# Antibody Fv variants against a CBS domain protein from Methylophaga

The target is a CBS domain protein from Methylophaga, possibly a single domain of it: MMNVKEIMNTEVKAISPSTLVREAAQIMRDQDIGFLLIADENTLVGTITDRDIVTRGVSQVNDLSEISVDEVMTVKVLACHEENTIEEVATLMNEEQVQRMPVFNDENNLVGVVSIGDMAQHLNSVQVGQALKGIKEGVHTTH

The starting Fv, numbered sequentially along each chain, is: VH: QITLKESGPTLVKPTQTLTLTCTFSGFSDSNFGGSESWIRQPPGKALEWLALILSTDRSYNNPSLKSRLTVTKDTSKNQVVLTMTNMDPVDTATYYCARSELNLPFHYWGQGTLVTVSS VL: DIQMTQSPSSLSTSVGDRVTITCRASQGIDDALAWYQQKPGKAPKLLIYEASTLQSGVASRFSGSGSGTDFTFTISSLQPEDVATYFCQQYLRLPGTFGQGTKLEIK

A model of the two together, with the target as the first chain:
């Protein structure tokens, strides 16, 4: 039985709500990632994807240089616990149509981020296929 | 058990500044993502979200009212304060404070306070 | 801003009848939709979140369905204590916007 804490990315990359969208995009480009957590100190405020930047930033404003991530972020944030099994989290990702999830411990500390890609190495092909099916059926999946 | 209660004046004159206080208790700070919001409801009309504030004093205002609203939080007193400038008769409404917790919309509401704006 | 359009605005029906209220979002909100009940002189009470999940302590005659832009709230068999105004709300993004409400009365 494998728990998400065994495979999650523990180097949590969170940005401030006041971070400019341009800066967030630069971080995404430089680190080759499409998803960032937005936290105010230790409080998770929301999430932002490259899709959010395109659909809510680029498509809506003429100049992104003054727009902060909290103006385009998603505030409904879904999370899992470090002791959850990867099967449980894959099921939740399918049901909620998300590709990434922050991970918390019993002390309510943010301890990691897990993605379907991180779990795919440890799931059988049926489990991966079911998770990807749920994600692709979502109109606004976050990757 | 979480409770919220609004307090402040029930009658203000046009152009005056409204100050409302929400006093809260029973919160568990171990709940990630919690925030307090101000929401108003004109008589017989829809609810309108005004602003929210995080545990860290960071706040977000409804863009349609952004320059009129200030929200502050004093955790030592368990209070959230709304200040709304330049009141007008159209701002007559019941004002609520509410709390949302991770993955939930507004689960906890105060009783509301009716604020009337008239000469 | 995401606009929430709710219908009908009022409804009068009999005890035991099935009640259906709809809510439509101006853009996709996944399942981030809540339904509230508000009785006169009282604050709203959360009934349903995530479009279809009943809040703890809410009677099973209440249900919700839908995703994306079109959502439905149902009372399977109206009870006298269900007289209230019902609201939907999207909570995917700020500002969290509400439908205009449906006032439910008994004939």
């Amino acid at each position: 039985m494998m728990n998400v804490k065994e495979i999650m990315n523990t180097e949590v990359k969170a940005i401030s709500p006041s971070t400019l969208v341009r800066e967030a995009a630069q971080i995404m480009r430089d680190q080759d990632i499409g998803f960032l957590l937005i936290a105010d100190e230790n409080t998770l405020v929301g999430t932002i994807t490259d899709r959010d930047i395109v659909t809510r930033g680029v498509s809506q404003v003429n100049d992104l240089s003054e727009i902060s991530v909290d103006e385009v972020m998603t505030v409904k944030v879904l999370a899992c616990h470090e002791e959850n099994t990867i099967e449980e989290v894959a099921t939740l990702m399918n049901e909620e149509q998300v590709q990434r999830m922050p991970v918390f411990n019993d002390e309510n500390n943010l301890v990691g981020v897990v993605s379907i890609g991180d779990m795919a190495q440890h799931l059988n092909s049926v489990q991966v296929g079911q998770a990807l099916k749920g994600i692709k059926e979502g109109v606004h999946t976050t990757h | 058990q979480i409770t919220l209660k609004e307090s402040g004046p029930t009658l203000v004159k046009p152009t005056q500044t409204l100050t409302l206080t929400c006093t809260f208790s029973g919160f568990s700070d171990s709940n990630f993502g919690g925030s307090e919001s101000w929401i108003r409801q004109p008589p017989g009309k829809a609810l309108e979200w005004l602003a929210l504030i995080l545990s860290t004093d960071r706040s977000y205002n409804n863009p349609s009212l952004k320059s009129r609203l200030t929200v502050t939080k004093d955790t030592s007193k368990n209070q959230v304060v709304l200040t709304m400038t330049n009141m007008d008769p159209v701002d007559t409404a019941t004002y609520y404070c509410a709390r949302s917790e991770l993955n939930l919309p507004f689960h906890y509401w105060g009783q509301g306070t009716l604020v009337t704006v008239s000469s | 801003d995401i606009q929430m359009t709710q219908s009908p605005s009022s409804l009068s029906t009999s005890v035991g009848d099935r009640v259906t209220i709809t809510c439509r979002a101006s853009q996709g909100i996944d399942d981030a939709l809540a339904w509230y009940q508000q009785k006169p002189g009282k604050a709203p009470k959360l009934l349903i979140y995530e479009a279809s999940t009943l809040q703890s302590g809410v009677a099973s005659r209440f249900s919700g369905s839908g995703s994306g832009t079109d959502f439905t709230f149902t009372i399977s068999s109206l009870q006298p204590e269900d007289v209230a105004t019902y609201f939907c709300q999207q909570y995917l993004r700020l500002p969290g916007t509400f439908g205009q409400g449906t006032k439910l009365e008994i004939k």

All structures and outcomes are computed rather than measured, with each effect derived by comparing predicted interfaces.

## 1. Heavy-chain R58→Y

How does heavy-chain R58→Y, in CDR-H2, change binding to the target?

It boosts predicted binding. The arginine lies against target P17 and D40, forming a salt bridge with the latter. Tyrosine gives up the bridge but still touches both, and it also reaches target V45 and hydrogen bonds to target D70. Heavy-chain L54 loses contact with V45, and heavy-chain Y60 loses its own bond to D70. A ring with a polar tip seems to suit this partly nonpolar, partly acidic patch better than a positive charge does. This design becomes the parent sequence.

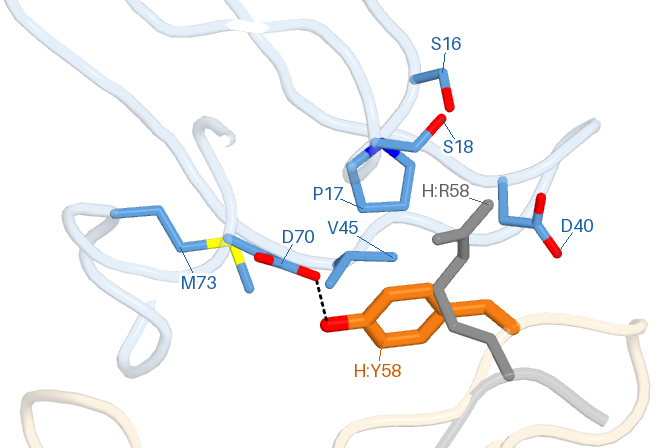
Heavy-chain R58→Y near target P17, D40, V45 and D70, with the old side chain gray, the new one orange and target residues blue. Only one of the repeated predictions is pictured each time, with dashes for its possible hydrogen bonds; the description keeps to bonds found in a majority of the models.

## 2. Light-chain G96→Y

How does light-chain G96→Y, in CDR-L3, compare with the parent sequence?

It probably outperforms the parent. Glycine has no side chain and makes no lasting contact, whereas tyrosine rests on target V75, plausibly covering exposed nonpolar surface. Elsewhere, heavy-chain Y60 gains a hydrogen bond to target E71, and light-chain E50 gains a salt bridge with target K76. The change is carried forward.

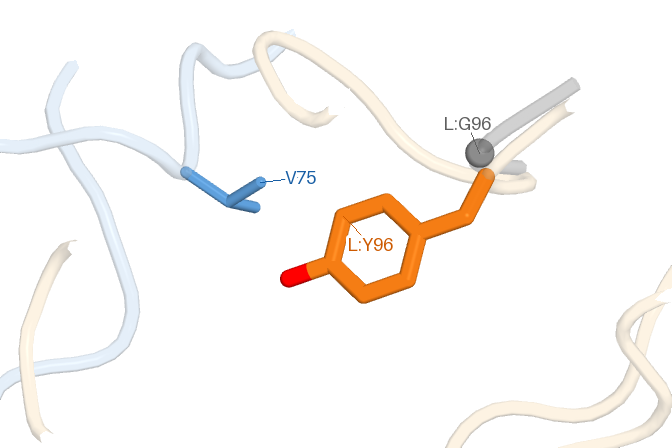
Light-chain G96→Y beside target V75.

## 3. Heavy-chain T56→E

Does heavy-chain T56→E, in CDR-H2, improve affinity?

No, predicted affinity drops sharply. Threonine sits against target D40 and hydrogen bonds to it, while glutamate finds no stable partner, probably because the two carboxylates repel. Heavy-chain N103 also lets go of target V77, and heavy-chain Y60 loses its bond to target E71. New contacts from heavy-chain N31 and L54 do not compensate, and the change is dropped.

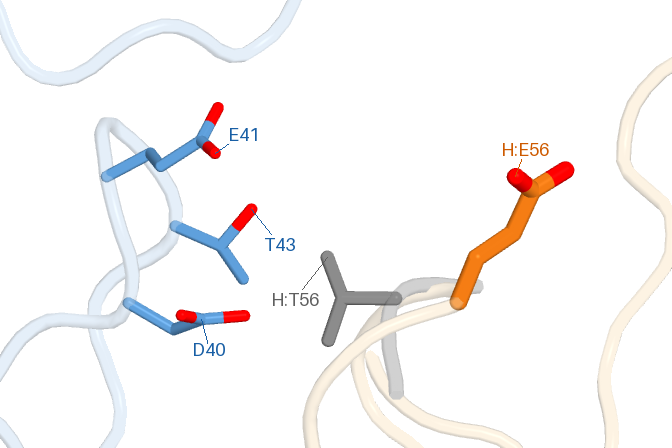
Heavy-chain T56→E near target D40, E41 and T43.

## 4. Heavy-chain T56→V + light-chain G28→R

What consequence does heavy-chain T56→V + light-chain G28→R have for binding?

Binding is predicted to weaken. Valine resembles threonine in shape but lacks its hydroxyl, and it no longer engages target D40. Heavy-chain S55 bonds to D40 instead, but the acidic heavy-chain D57 also comes close to that negative charge. In CDR-L1, the arginine only grazes target H140 and T141, where glycine has no contact. The missing hydroxyl is a plausible cause, though the two changes are not tested separately. Neither is kept.

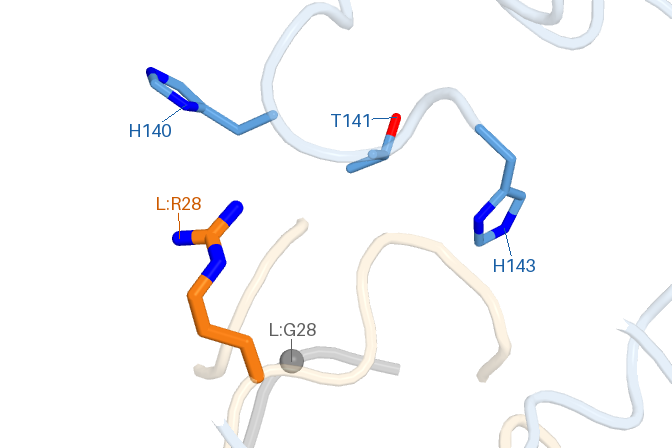
Light-chain G28→R near target H140, T141 and H143.

## 5. Heavy-chain F32→P

What does heavy-chain F32→P, in CDR-H1, do to binding?

It leaves predicted binding about as it is. Phenylalanine leans on target N108, while proline merely brushes target T43. Some contacts disappear elsewhere, including the hydrogen bond from heavy-chain Y60 to target E71, so the contacts do not readily explain the even result. The parent keeps F32.

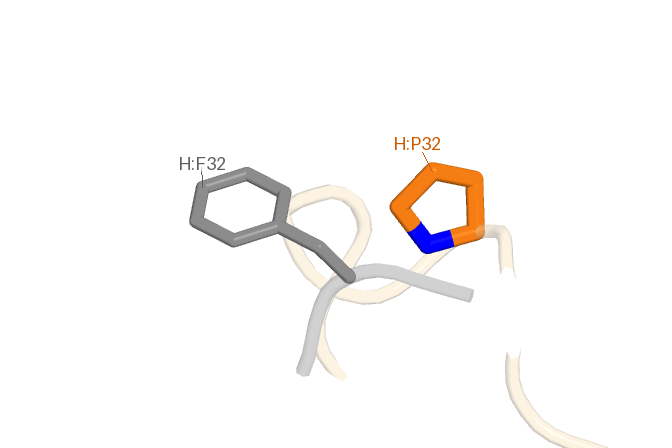
Heavy-chain F32→P, with the old binder laid onto the new pose and no target residue close enough to draw.

## 6. Light-chain L94→F

How does light-chain L94→F, in CDR-L3, fare against the parent sequence?

It probably matches the parent. Leucine already covers target V75, and phenylalanine keeps that contact while extending to target M73. Either nonpolar side chain appears sufficient, and the extra reach brings no clear benefit. Leucine stays.

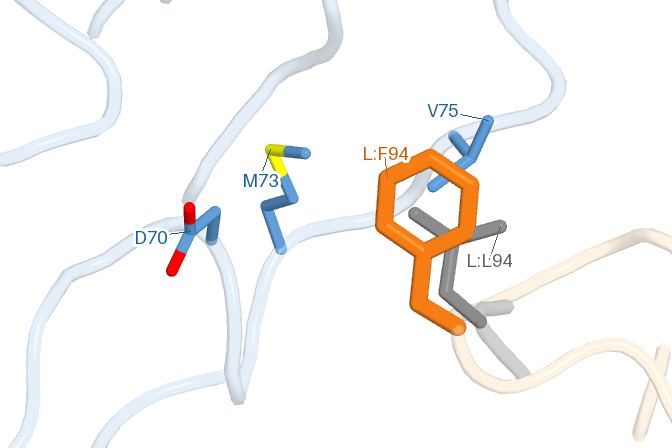
Light-chain L94→F near target D70, M73 and V75.

## 7. Light-chain Y96→F

Does light-chain Y96→F raise affinity for the target?

No, predicted affinity is about steady. Both rings rest on target V75, although heavy-chain Y58 loses its contact with target V45 in this design. The benefit of tyrosine over glycine at this CDR-L3 position therefore seems to come from the ring, with little owed to the hydroxyl. The parent retains tyrosine.

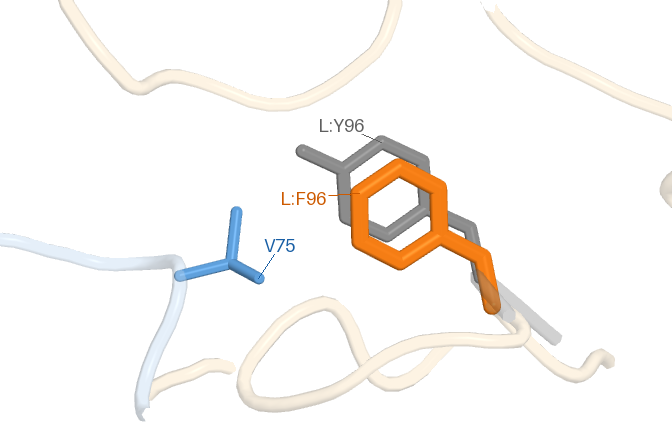
Light-chain Y96→F beside target V75.

## 8. Light-chain D30→S + Y91→L

What happens to binding with light-chain D30→S + Y91→L?

Modelled binding becomes much weaker. Position 30, in CDR-L1, makes no lasting contact as either residue. In CDR-L3, Y91 lies against target K76, whereas leucine only skims target V75 and K76. Heavy-chain contacts with target V45, E71 and V77 are lost as well. A flat ring may support the long lysine side chain better than branched leucine can, though a contribution from D30→S cannot be excluded. Both changes are set aside.

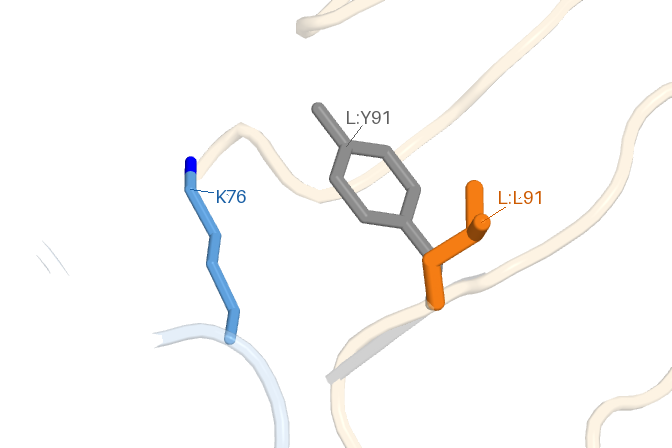
Light-chain Y91→L beside target K76.

## 9. Light-chain L92→T

How does light-chain L92→T, in CDR-L3, alter binding?

It leaves computed binding roughly where it is. Leucine touches target T74, and its backbone hydrogen bonds to the backbone of target V75 and K76. Threonine retains only the bond to V75. That link needs no particular side chain, which may explain why this swap is tolerated. The parent keeps leucine.

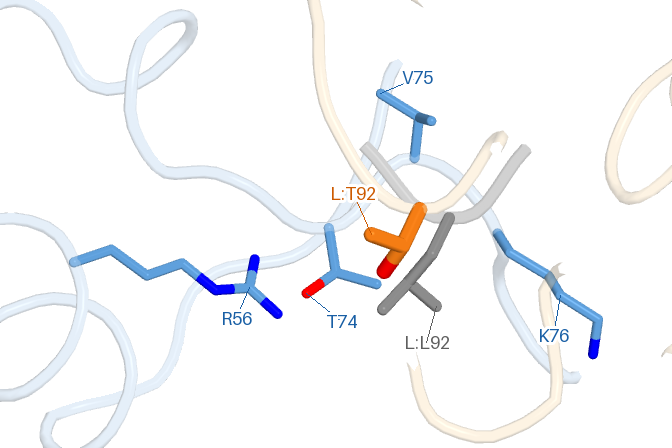
Light-chain L92→T near target R56, T74, V75 and K76.

## 10. Heavy-chain N103→L + light-chain A32→W

How does heavy-chain N103→L + light-chain A32→W compare with the parent sequence?

It probably underperforms the parent by a wide margin. In the parent, heavy-chain N103 in CDR-H3 touches target V77 and hydrogen bonds to its backbone, while light-chain A32 in CDR-L1 sits against target K76. The variant cannot be placed reliably on the target, so its contacts are unknown. Tryptophan may crowd K76, and leucine has no side-chain group for hydrogen bonding, but neither change can be singled out. The pair is dropped.

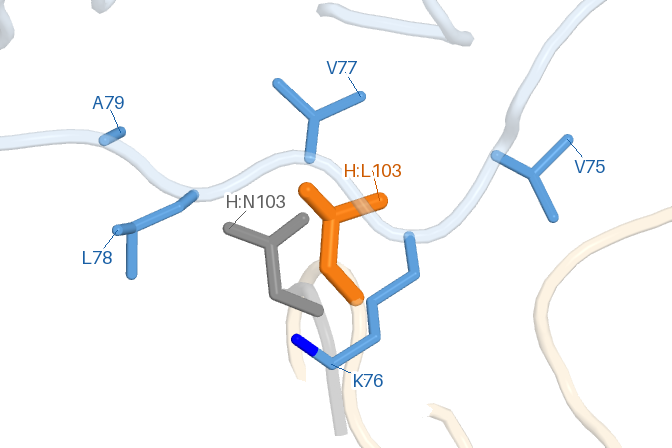
Heavy-chain N103→L near target V75 through A79, with the variant laid onto the earlier design's pose.

## 11. Light-chain Y91→R

Is affinity any higher with light-chain Y91→R, in CDR-L3?

No, affinity is expected to drop. Arginine trades the ring's close fit against target K76 for glancing contact with target V75 and K76. Heavy-chain N103 also parts from target V77, and heavy-chain Y60 loses its bond to target E71. A positive charge near lysine may be unhelpful, but leucine loosens the same contact, so loss of the ring is the simpler inference. Tyrosine remains.

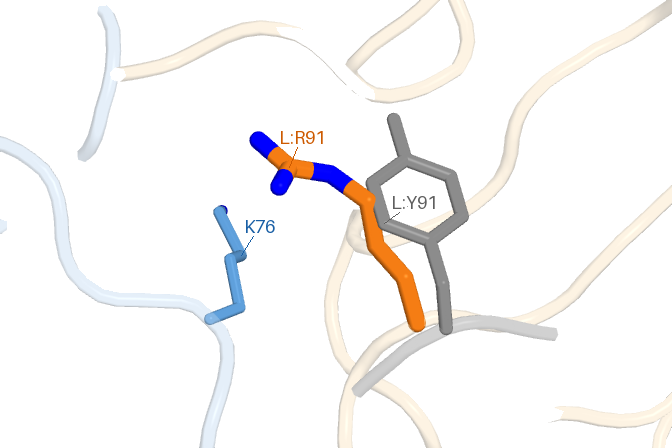
Light-chain Y91→R beside target K76.

## 12. Heavy-chain T56→S + light-chain L92→Y

What effect does heavy-chain T56→S + light-chain L92→Y have on binding?

Predicted binding becomes weaker. Serine preserves the hydrogen bond to target D40 but lacks threonine's snug contact. Tyrosine keeps the contact with target T74 and the backbone bond to target V75, loses the one to target K76, and adds a hydrogen bond to target R56. Heavy-chain Y58 draws away from target D40 and V45, while heavy-chain L54 meets D40. The losses seem to outweigh the gains, but this design does not show which change is responsible. The parent sequence stands.

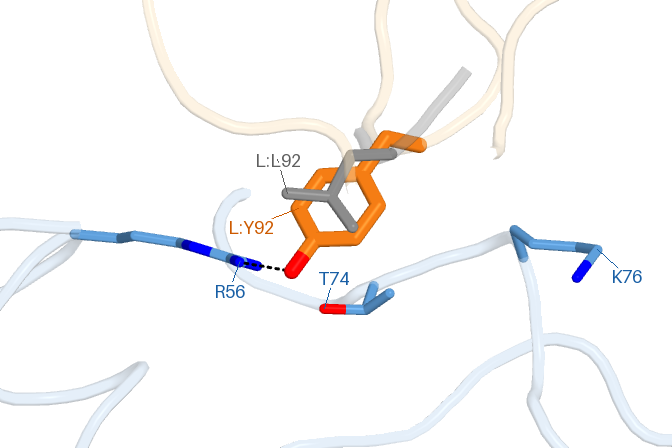
Light-chain L92→Y near target R56, T74 and K76.

## 13. Heavy-chain F32→Y + D57→S

How does heavy-chain F32→Y + D57→S change binding?

It leaves predicted binding much the same. In CDR-H1, tyrosine keeps phenylalanine's contact with target N108 and adds target F104. In CDR-H2, serine gives up aspartate's faint contact with target D40, and heavy-chain T56 sits less closely against D40. These effects may be small or may cancel. Neither change is retained.

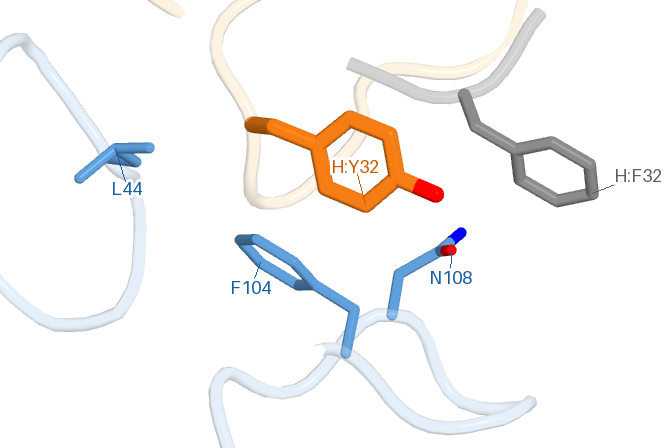
Heavy-chain F32→Y near target L44, F104 and N108, with the old binder laid onto the new pose.

## 14. Heavy-chain L54→Y + T56→S

How does heavy-chain L54→Y + T56→S, both in CDR-H2, fare against the parent sequence?

It probably outperforms the parent. Leucine scarcely reaches target T43 and V45, whereas the larger tyrosine settles onto both strand residues. Serine, like threonine, touches target D40 and hydrogen bonds to it. Fuller coverage of the strand with the hydroxyl preserved is a likely explanation, though the gain belongs to the pair, since neither change is tried alone. Both enter the parent sequence.

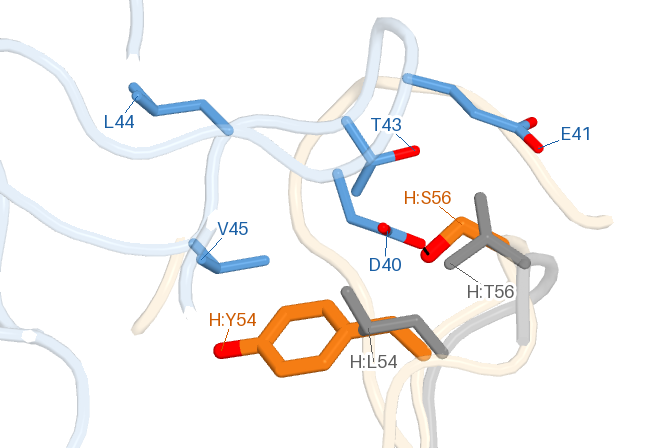
Heavy-chain L54→Y + T56→S near target D40, T43 and V45.

## 15. Light-chain Q27→S

Does light-chain Q27→S, in CDR-L1, improve affinity?

No, computed affinity holds about level. Glutamine hydrogen bonds to target Q60, which the shorter serine does not reach, and heavy-chain Y60 eases off target E71. The bond to Q60 may be worth little because water can satisfy both partners. Glutamine stays.

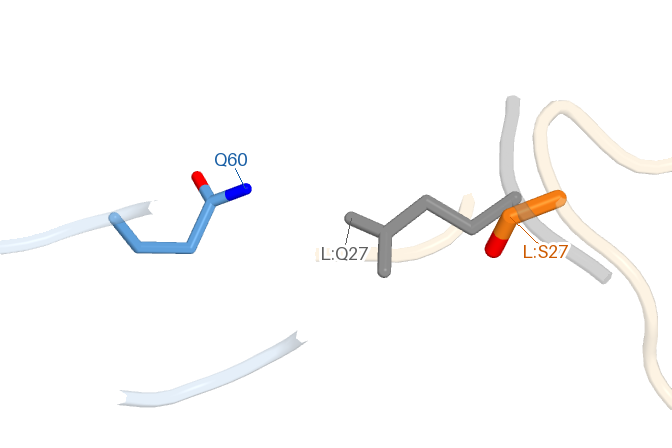
Light-chain Q27→S beside target Q60.

## 16. Heavy-chain Y58→F

What consequence does heavy-chain Y58→F, in CDR-H2, have for binding?

Binding is predicted to become far weaker. Phenylalanine still lies against target P17, D40 and V45, and it gains a backbone hydrogen bond to D40. Without the hydroxyl, however, it neither bonds to nor rests on target D70. Heavy-chain Y60 also loses its hold on target D70 and E71. The hydroxyl thus appears to anchor this part of the binder to the target's acidic helical residues, and tyrosine is kept.

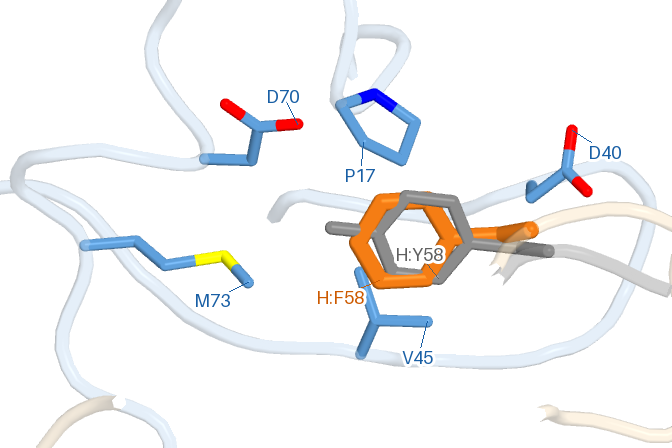
Heavy-chain Y58→F near target P17, D40, V45 and D70.

## 17. Heavy-chain N103→L + light-chain D30→N

What does heavy-chain N103→L + light-chain D30→N do to binding?

It erodes predicted binding. In the current parent, N103 in CDR-H3 only brushes target K76 and V77, whereas leucine sits against target V77 and L78. Light-chain position 30 has no stable contact either way, and light-chain E50 moves away from the like charge of target E96. These shifts look favorable, so the contacts do not explain the result. Neither change is adopted.

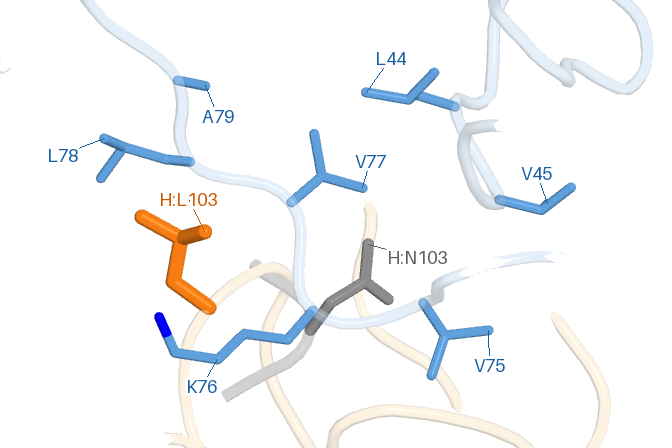
Heavy-chain N103→L near target K76, V77 and L78.

## Which design ranks highest?

Design 14 does, combining heavy-chain L54→Y + T56→S + R58→Y with light-chain G96→Y. It is predicted to bind far better than the starting Fv, with moderate confidence in the modelled interface.

Its sequence is: VH: QITLKESGPTLVKPTQTLTLTCTFSGFSDSNFGGSESWIRQPPGKALEWLALIYSSDYSYNNPSLKSRLTVTKDTSKNQVVLTMTNMDPVDTATYYCARSELNLPFHYWGQGTLVTVSS VL: DIQMTQSPSSLSTSVGDRVTITCRASQGIDDALAWYQQKPGKAPKLLIYEASTLQSGVASRFSGSGSGTDFTFTISSLQPEDVATYFCQQYLRLPYTFGQGTKLEIK

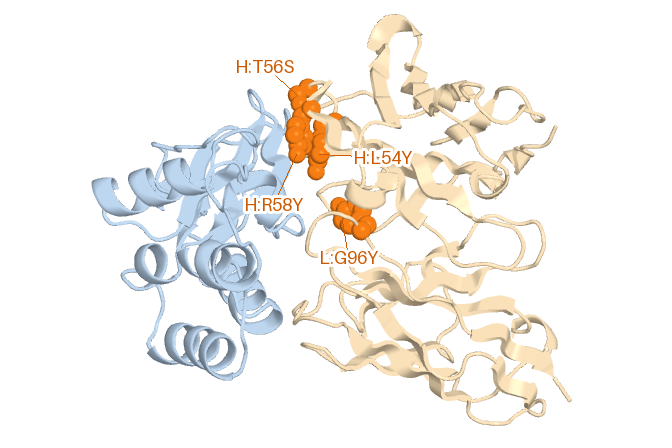
The whole final complex, with the target pale blue, the binder pale orange and the side chains that differ from the start as orange spheres.

## What does this target want from a binder?

On the heavy chain, the predictions favor rings and hydroxyls in CDR-H2. The clearest case is tyrosine at 58, covering target P17, D40 and V45 while bonding to target D70, with heavy-chain Y60 alongside on target D70 and E71. Heavy-chain position 56 suits serine or threonine, which can bond to target D40. Tyrosine at heavy-chain 54, over target T43 and V45, is favored together with that serine.

On the light chain, they favor enclosing the target loop from T74 to K76. Target V75 takes an aromatic ring at light-chain 96, leucine or phenylalanine at 94, and a backbone bond from 92. Target K76 is held by light-chain Y91 and the small A32, with salt bridges from light-chain D31 and E50. Heavy-chain 32 and light-chain 27 tolerate the replacements tried.

The predictions argue against glutamate at heavy-chain 56, removing the hydroxyl at heavy-chain 58 and giving up the ring at light-chain 91. Heavy-chain T56→V and N103→L, and the bulky light-chain A32→W and L92→Y, also call for caution, although each is seen only alongside another change.